# Exploring a minibinder against a Rieske domain-containing protein

The target is a Rieske domain-containing protein from Bacteroidales.

Target sequence: MNRFAYIVFSAVFFMSISSCREEEENPIPNRNVNVNTPYADYMQLRNAGSHIEYKYGNFYAAGTLLGFGGILIFRDYDNKLHAADLACPVEADENVTVEVNMPYAICPQCNTKYDLTFGFCTPVSGPGKFPLKIYQSVFEAGDYIQVRN

Starting binder sequence: MKRKIDIEVDGFDIYVDGEFLMSVEPDYEALYEALKEIIEKMKDGDELNVYFSNVALKEAKKIRDMLNKIIKERAPHMKAIFHIGPGPFLNN

This is the structural model for those sequences.
Amino acid sequence: MNRFAYIVFSAVFFMSISSCREEEENPIPNRNVNVNTPYADYMQLRNAGSHIEYKYGNFYAAGTLLGFGGILIFRDYDNKLHAADLACPVEADENVTVEVNMPYAICPQCNTKYDLTFGFCTPVSGPGKFPLKIYQSVFEAGDYIQVRN
Amino acid sequence: MKRKIDIEVDGFDIYVDGEFLMSVEPDYEALYEALKEIIEKMKDGDELNVYFSNVALKEAKKIRDMLNKIIKERAPHMKAIFHIGPGPFLNN
């Protein structure tokens, strides 16, 4: 009886340890971000609801780095600038990126809809549980925008 | 773990991660073929940066289109950025 009681006690102890993991980070992996907008892109981003997408496979100024799935820069409906990774947090795959139709971004694979209206990028429908990965270092100069992480 | 590879093109000279690799014939098809060969030796999922200096932009864009086709077909998880201007090793 003592050896069976020991085994049962050990199993219960391990189960209790596993249940203590409650907090989760955004599933999108970190990759370096370095975006400096050219003047034309800055001008495009002046109005509420404006956006631009920086995608892999394209030409950019030397030193540009596009995070995990690419970079979305947008101006919200309070005229504040934001930057987010284009990768859908559900898939967490650099090749599965949202399609932007302001004020929403929609993952074409899982159909999660992210609300960009005030820059929180939170899911409002579909299977997603995390917002888009937001890059906090967004700097607006007189004629360009800089995004870094 | 993903590797980061910097290919810097200066005219018809090719550098990889700051080391001179080769000069190609002054022919944009030869430049494309050399870049293709480098990329084909990379692992799927590597991060690729290709810098073009002293290359006509029209020709660099043609090369980008052909390389993106190779990447899509053979290394779909390779993330490529094409840069106008010198890279980190040739930037003075």

All structures and binding effects here are computed predictions, not experimental measurements.

## Mutant 1: E47→K and F82→L

Q: Binder E47, on strand 4, forms a salt bridge with target R31. Binder F82, on strand 5, lies against target G57, N58 and F59 and pairs its backbone with N58 and Y60. Does the binder attach better after E47→K and F82→L?

A: No, it is predicted to attach far less well, and the starting design stays. No reliable bound structure emerges. Lysine may repel target R31, and leucine may cover less surface, but the effects cannot be separated.

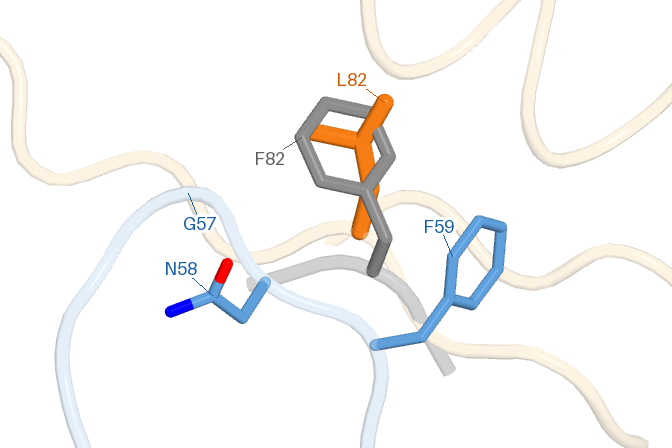
F82→L overlaid on the earlier pose by target G57, N58 and F59, with the old side chain gray, the new one orange and target residues blue. These views use one predicted model apiece and draw its polar contacts as dashes; the text counts only contacts that most of the models share.

## Mutant 2: K79→I and H83→N

Q: On binder strand 5, K79 touches target Y56 and E94 and hydrogen-bonds to N95 and the E94 backbone. Binder H83 rests on target A62, G63 and T64, bonding to the G63 backbone. Does binding rise after K79→I and H83→N?

A: No, predicted binding falls steeply, and both substitutions are dropped. The binder's placement becomes uncertain. Isoleucine cannot make lysine's side-chain hydrogen bonds, and asparagine may be too small to cover the target loop.

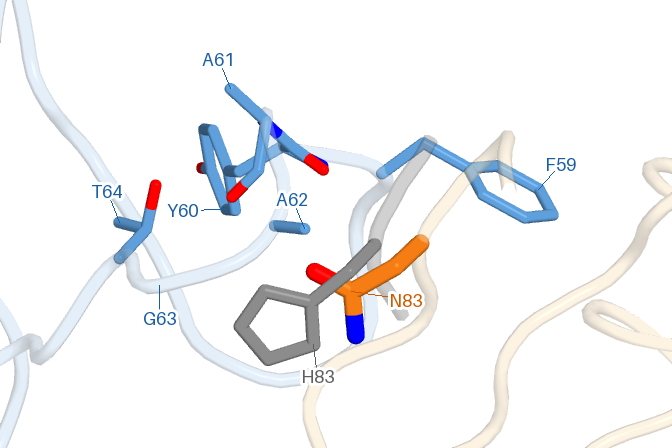
H83→N beside the target stretch from F59 to T64.

## Mutant 3: I84→K

Q: Binder I84, on strand 5, touches target F59 and shares backbone hydrogen bonds with Y60 and A62. Would you expect I84→K to loosen the binder's hold?

A: No, the modelled hold tightens, making this the best design so far. Lysine keeps those contacts and also reaches target Y60, while binder N68 settles against target G57. The long hydrocarbon stem of lysine probably suits these aromatic rings, lying along them while its charged tip stays in water.

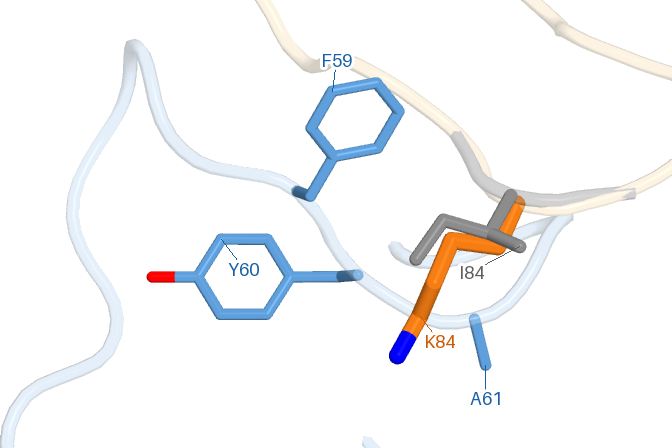
I84→K with target F59, Y60 and A61.

## Mutant 4: R64→F and A80→H

Q: Binder R64, on helix 2, leans on target F59, and binder A80, on strand 5, pairs its backbone with target G57. Is the binder worse after R64→F and A80→H than the best design so far?

A: No, it is predicted to bind better, and both substitutions carry forward. The new phenylalanine spreads across target G57, N58 and F59, while the histidine keeps the backbone bond and adds packing against G57. Glycine leaves its backbone exposed, so flat rings plausibly fit well here, though this mutant cannot divide the credit.

Elsewhere, binder H77 now touches target N95, and binder K2 no longer sits near the like-charged target R31. Binder P76 loses its bond to target N95, and binder N68 its packing against target G57.

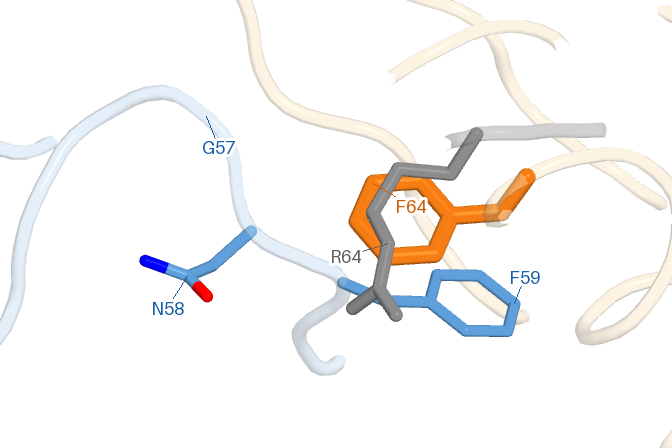
R64→F with target G57, N58 and F59.

## Mutant 5: A60→W and K72→N

Q: On binder helix 2, A60 sits against target F59, while K72 only grazes target G57. Do A60→W and K72→N make the binder attach better?

A: No, computed attachment is far poorer, so neither is kept. The complex has no dependable pose. A reasonable guess is that tryptophan overcrowds the space around target F59, although the asparagine may also contribute.

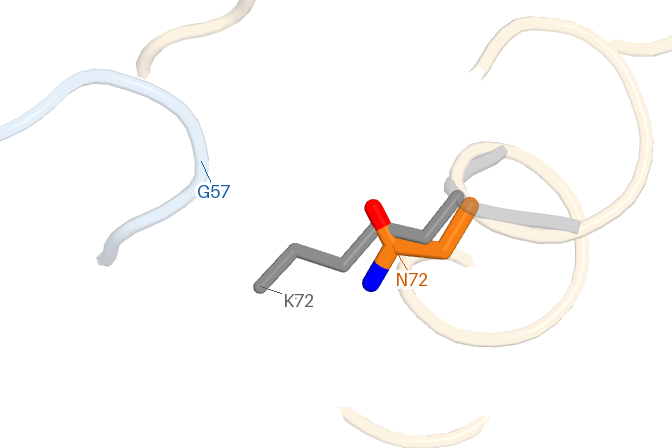
K72→N overlaid on the earlier pose near target G57.

## Mutant 6: K61→Q and G85→R

Q: Binder K61, on helix 2, contacts target F59, and binder G85, in the loop after strand 5, brushes target A62. Does binding rise with K61→Q and G85→R?

A: No, it drops sharply in the prediction, and the pair is discarded. The binder shifts, neither new residue keeps a stable contact, and binder K84 leaves target Y60. Perhaps the loop needs glycine's small size and flexibility, or glutamine covers target F59 less well than lysine.

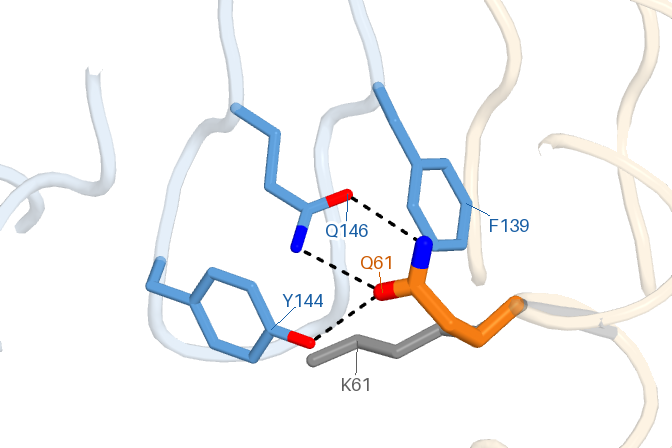
K61→Q, with the old binder overlaid on the new pose, near target F139, Y144 and Q146.

## Mutant 7: R3→K and N91→S

Q: Binder R3, on strand 1, and N91, in the terminal loop, have no lasting contact with the target. Would you expect R3→K and N91→S to loosen the hold?

A: No, the predicted hold tightens, and this becomes the best design so far. Neither new residue engages the target consistently, so the contacts do not explain the gain.

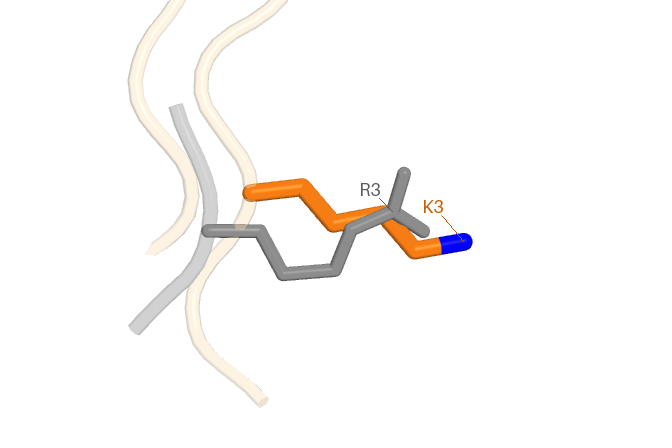
R3→K, with no target residue near enough to draw.

## Mutant 8: I81→Q

Q: Binder I81, on strand 5, nestles against target Y56 and L66. Does I81→Q make a worse binder than the best design so far?

A: Yes, it is predicted to bind far worse, so isoleucine stays. Glutamine touches target Y60 and L66 and hydrogen-bonds to the T64 backbone, but gives up Y56. Binder A60 also leaves target F59, binder H77 leaves target N95, and binder H83 loses its bond to target G63. This greasy patch seems to prefer a nonpolar partner, even when a polar one finds a hydrogen bond.

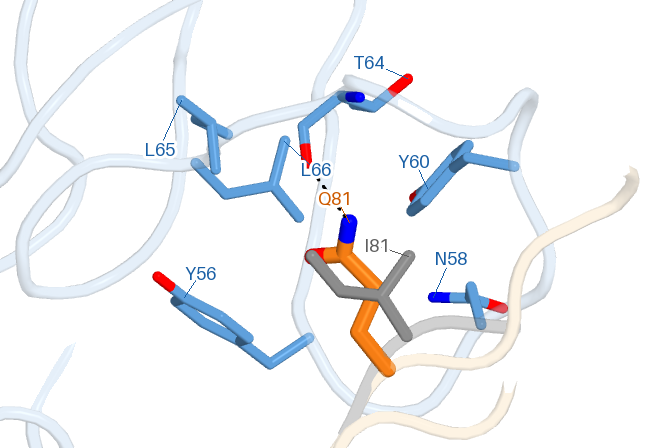
I81→Q among target Y56, Y60, T64 and L66.

## Mutant 9: K84→R and G85→F

Q: Binder K84 lies along target F59 and Y60, with backbone bonds to Y60 and A62, while binder G85 just reaches target A62. Is attachment better after K84→R and G85→F?

A: No, modelled attachment is much weaker, and both are set aside. Arginine keeps the backbone bonds and target F59 but stops packing against Y60. Phenylalanine meets target A62, and binder K79 bonds to the target F68 backbone. However, binder L57 loses target F59, and binder H83 no longer packs against target G63. The added bulk may disturb the fit of neighbouring side chains.

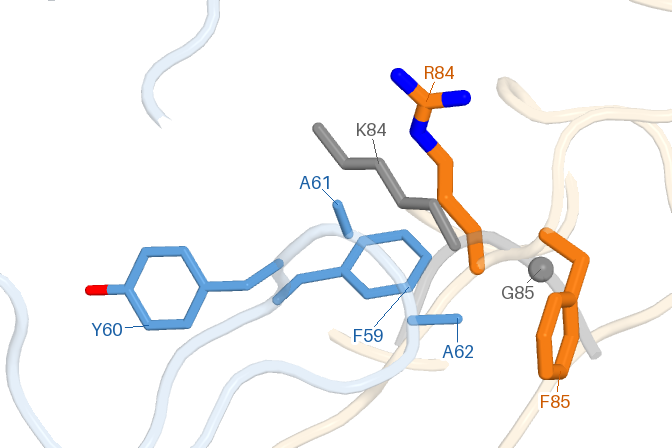
K84→R and G85→F with target F59, Y60, A61 and A62.

## Mutant 10: K61→L and I81→V

Q: Binder K61 flanks target F59, and binder I81 covers target Y56 and L66. Does binding increase after K61→L and I81→V?

A: No, computed binding falls a long way, and the best design so far stands. Without a trustworthy pose, the cause is uncertain. Valine may be too short for its patch, and branched leucine may fit beside target F59 less easily than flexible lysine.

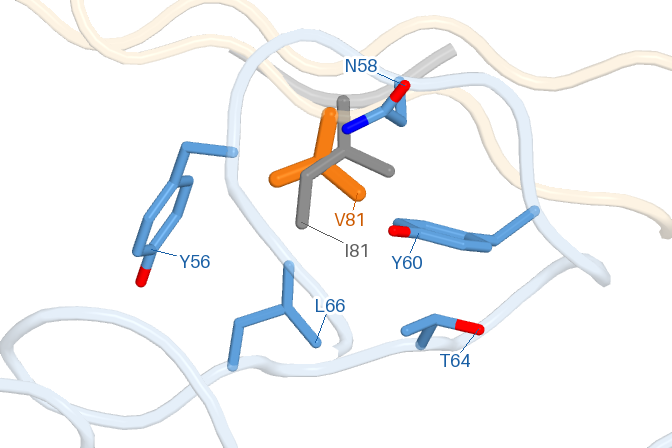
I81→V overlaid on the earlier pose among target Y56, Y60, T64 and L66.

## Mutant 11: Y51→L and K61→F

Q: Binder Y51, on strand 4, skims target G63, while binder K61 rests on target F59. Should Y51→L and K61→F loosen the hold?

A: Yes, the predicted hold loosens greatly, and neither is retained. No clear binding arrangement appears. Phenylalanine might lack room beside target F59, or removing the tyrosine might unsettle the binder's sheet.

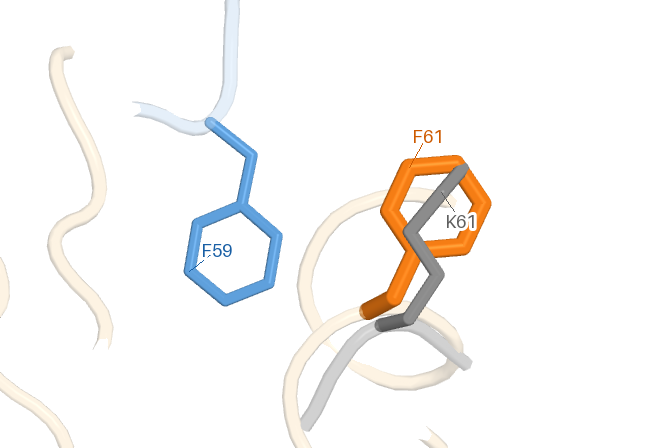
K61→F overlaid on the earlier pose beside target F59.

## Mutant 12: I81→F and H83→F

Q: Binder I81 and H83 share a face of strand 5, the first meeting target Y56 and L66, the second target A62, G63 and T64. Is the binder worse with I81→F and H83→F than the best design so far?

A: Yes, it is expected to bind far worse, and the mutant is dropped. Its position on the target is unresolved. Phenylalanine may be too bulky at binder position 81, and at 83 it cannot supply histidine's hydrogen bond to target G63.

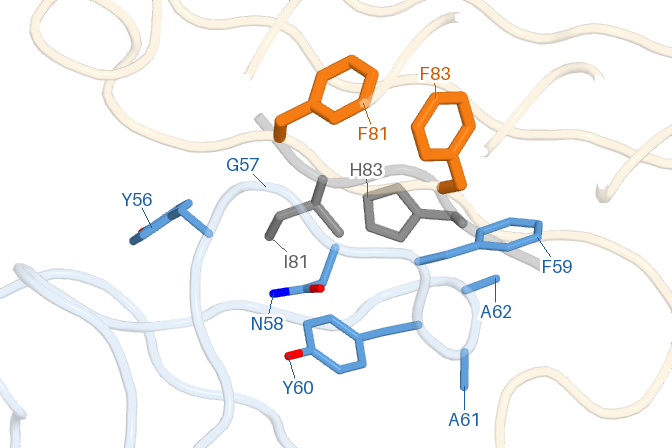
I81→F and H83→F overlaid on the earlier pose along target Y56 to A62.

## Mutant 13: K61→Q and F82→L

Q: Binder K61 and F82 both press on target F59, and the latter pairs its backbone with target N58 and Y60. Does the binder attach better after K61→Q and F82→L?

A: No, predicted attachment is far weaker, with no convincing pose, and neither is adopted. Each substitution has already appeared in another unfavourable pair. That suggests the packing around target F59 is sensitive, without showing which change does the harm.

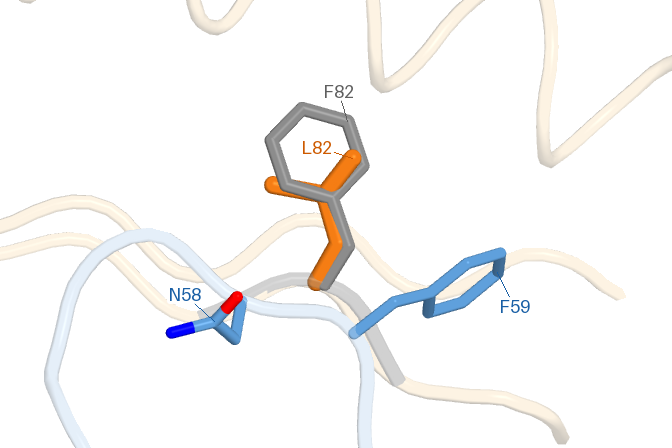
F82→L with target N58 and F59.

## Mutant 14: H80→A

Q: Binder H80 lies against target G57 and shares a backbone hydrogen bond with it. Does binding rise when H80→A restores the starting residue?

A: No, modelled binding falls sharply, so histidine remains. Alanine preserves the backbone bond but loses the packing. Binder E47 also no longer sits near the like-charged target E94, which evidently does not compensate. This single substitution shows that the histidine side chain matters in this design, probably by covering target G57.

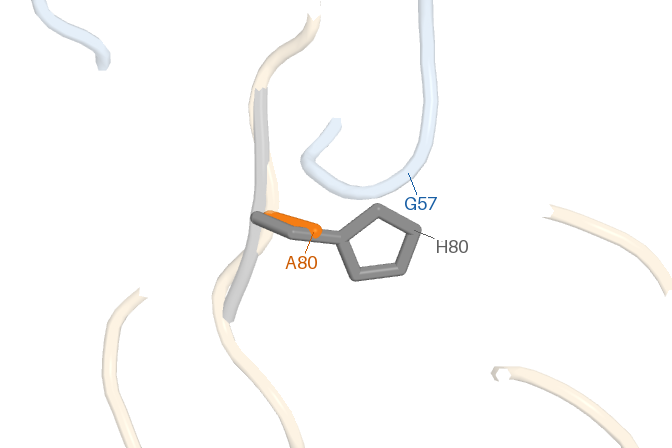
H80→A next to target G57.

## Mutant 15: L57→F and F82→R

Q: Binder L57, on helix 2, and F82, on strand 5, both border target F59. Would you expect L57→F and F82→R to loosen the hold?

A: Yes, the computed hold is far looser, and both are rejected. The binder cannot be placed reliably. Arginine may bring a charge into the largely nonpolar cluster around target F59, and the added ring may crowd it.

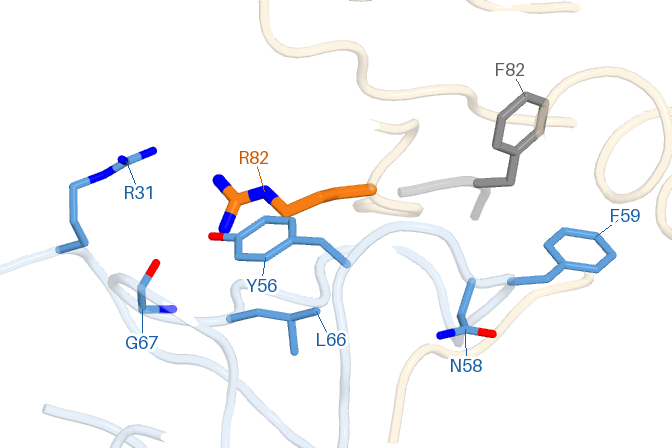
F82→R overlaid on the earlier pose with target R31, Y56, N58, F59, L66 and G67.

## Mutant 16: H80→P and K84→L

Q: Binder H80 covers target G57, binder K84 meets target F59 and Y60, and both bond to the target backbone. Do H80→P and K84→L give a worse binder than the best design so far?

A: Yes, predicted binding is far worse, and neither carries forward. No well-defined complex results. Proline lacks a backbone NH and tends to distort strands, so it plausibly breaks the pairing. Leucine may also miss target Y60, as the original isoleucine side chain does.

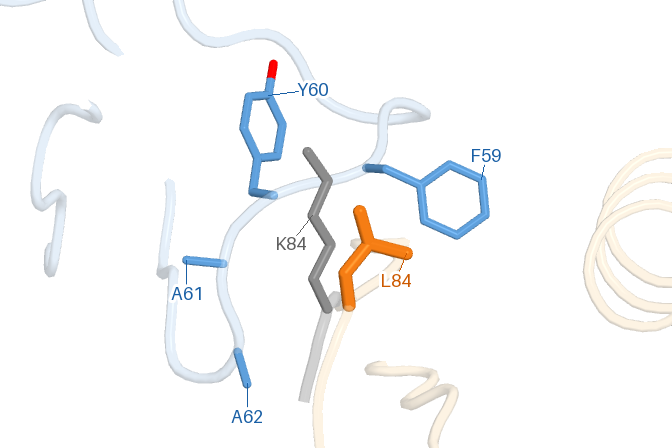
K84→L with target F59, Y60, A61 and A62.

## Mutant 17: K79→R and F82→M

Q: Binder K79 touches target Y56 and forms a salt bridge with E94, close to the positive R31. Binder F82 sits against target F59. Do K79→R and F82→M improve attachment?

A: No, the binder is predicted to attach far less well, so both are left out. The new residues keep the old contacts, and arginine adds a bond to the target F68 backbone. Yet binder N68 loses its bond to target G57, and binder H83 and K84 stop packing against target G63 and Y60, respectively. Even conservative changes may nudge the rest of the interface out of place.

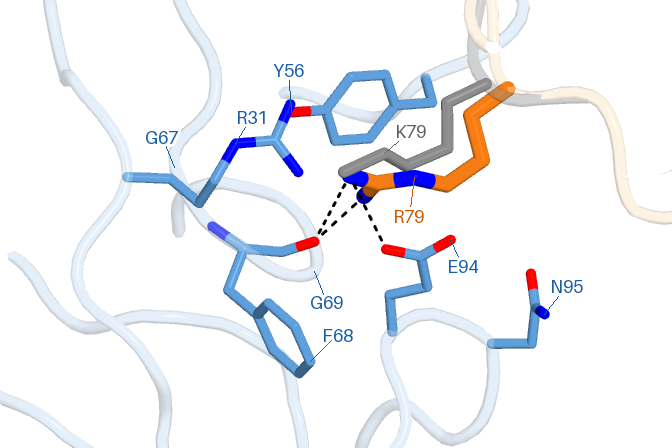
K79→R among target R31, Y56, F68, E94 and N95.

## Mutant 18: L57→F and F82→V

Q: Binder L57 and F82 help enclose target F59, with the F82 backbone bonded to target N58 and Y60. Does binding rise after L57→F and F82→V?

A: No, computed binding drops steeply, and the best design so far is unchanged. Both new residues touch target F59 and the backbone pairing survives, but binder N68 loses its bond to target G57 and binder K84 its packing against target Y60. Moving the ring from strand to helix apparently does not recreate the same pocket.

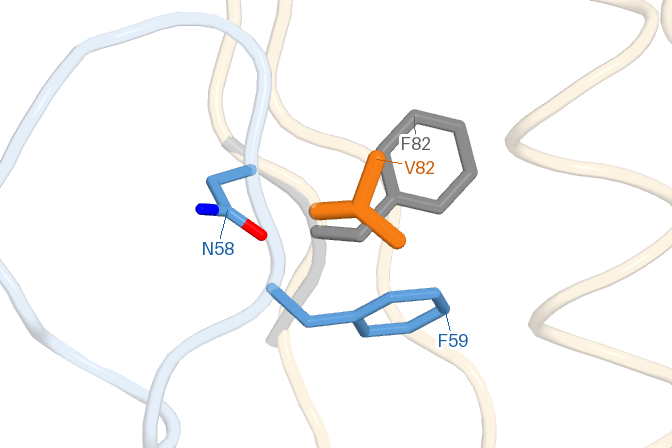
F82→V with target N58 and F59.

## What this target wants from a binder

The best design overall is mutant 7, which carries R3→K, R64→F, A80→H, I84→K and N91→S. It is predicted to bind far better than the starting design, with a confidently modelled interface.

Final binder sequence: MKKKIDIEVDGFDIYVDGEFLMSVEPDYEALYEALKEIIEKMKDGDELNVYFSNVALKEAKKIFDMLNKIIKERAPHMKHIFHKGPGPFLSN

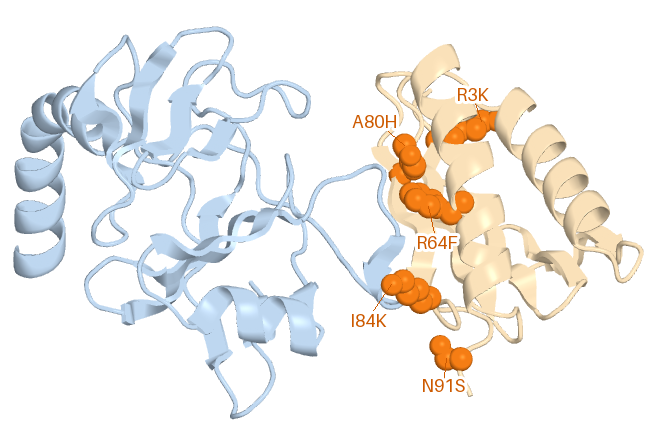
The final complex, with the target pale blue, the binder pale orange and side chains that differ from the start as orange spheres.

The predictions favor a binder strand that pairs its backbone with the target between G57 and A62, with closely fitted side chains along it. On the binder, that means histidine at 80 over target G57, nonpolar isoleucine at 81 against target Y56 and L66, and phenylalanine at 82 beside target F59. Histidine at binder position 83 bonds to target G63, and a long lysine at 84 reaches both target F59 and Y60. Single substitutions support the choices at 80, 81 and 84, while evidence for the others comes from pairs.

They also favor a snug pocket around target F59, lined by binder F52, L57, a small A60, K61 and an aromatic F64 together with the strand. At the rim, binder N68 bonds to the target G57 backbone, binder E47 pairs with target R31, and binder K2 and K79 pair with target E94.

The predictions argue against shrinking binder H80 to alanine or making I81 polar. More tentatively, they discourage proline in the pairing strand, extra bulk at binder positions 57, 60 and 85, and replacing K61 or F82. A new hydrogen bond is not expected to help when it comes at the cost of existing packing.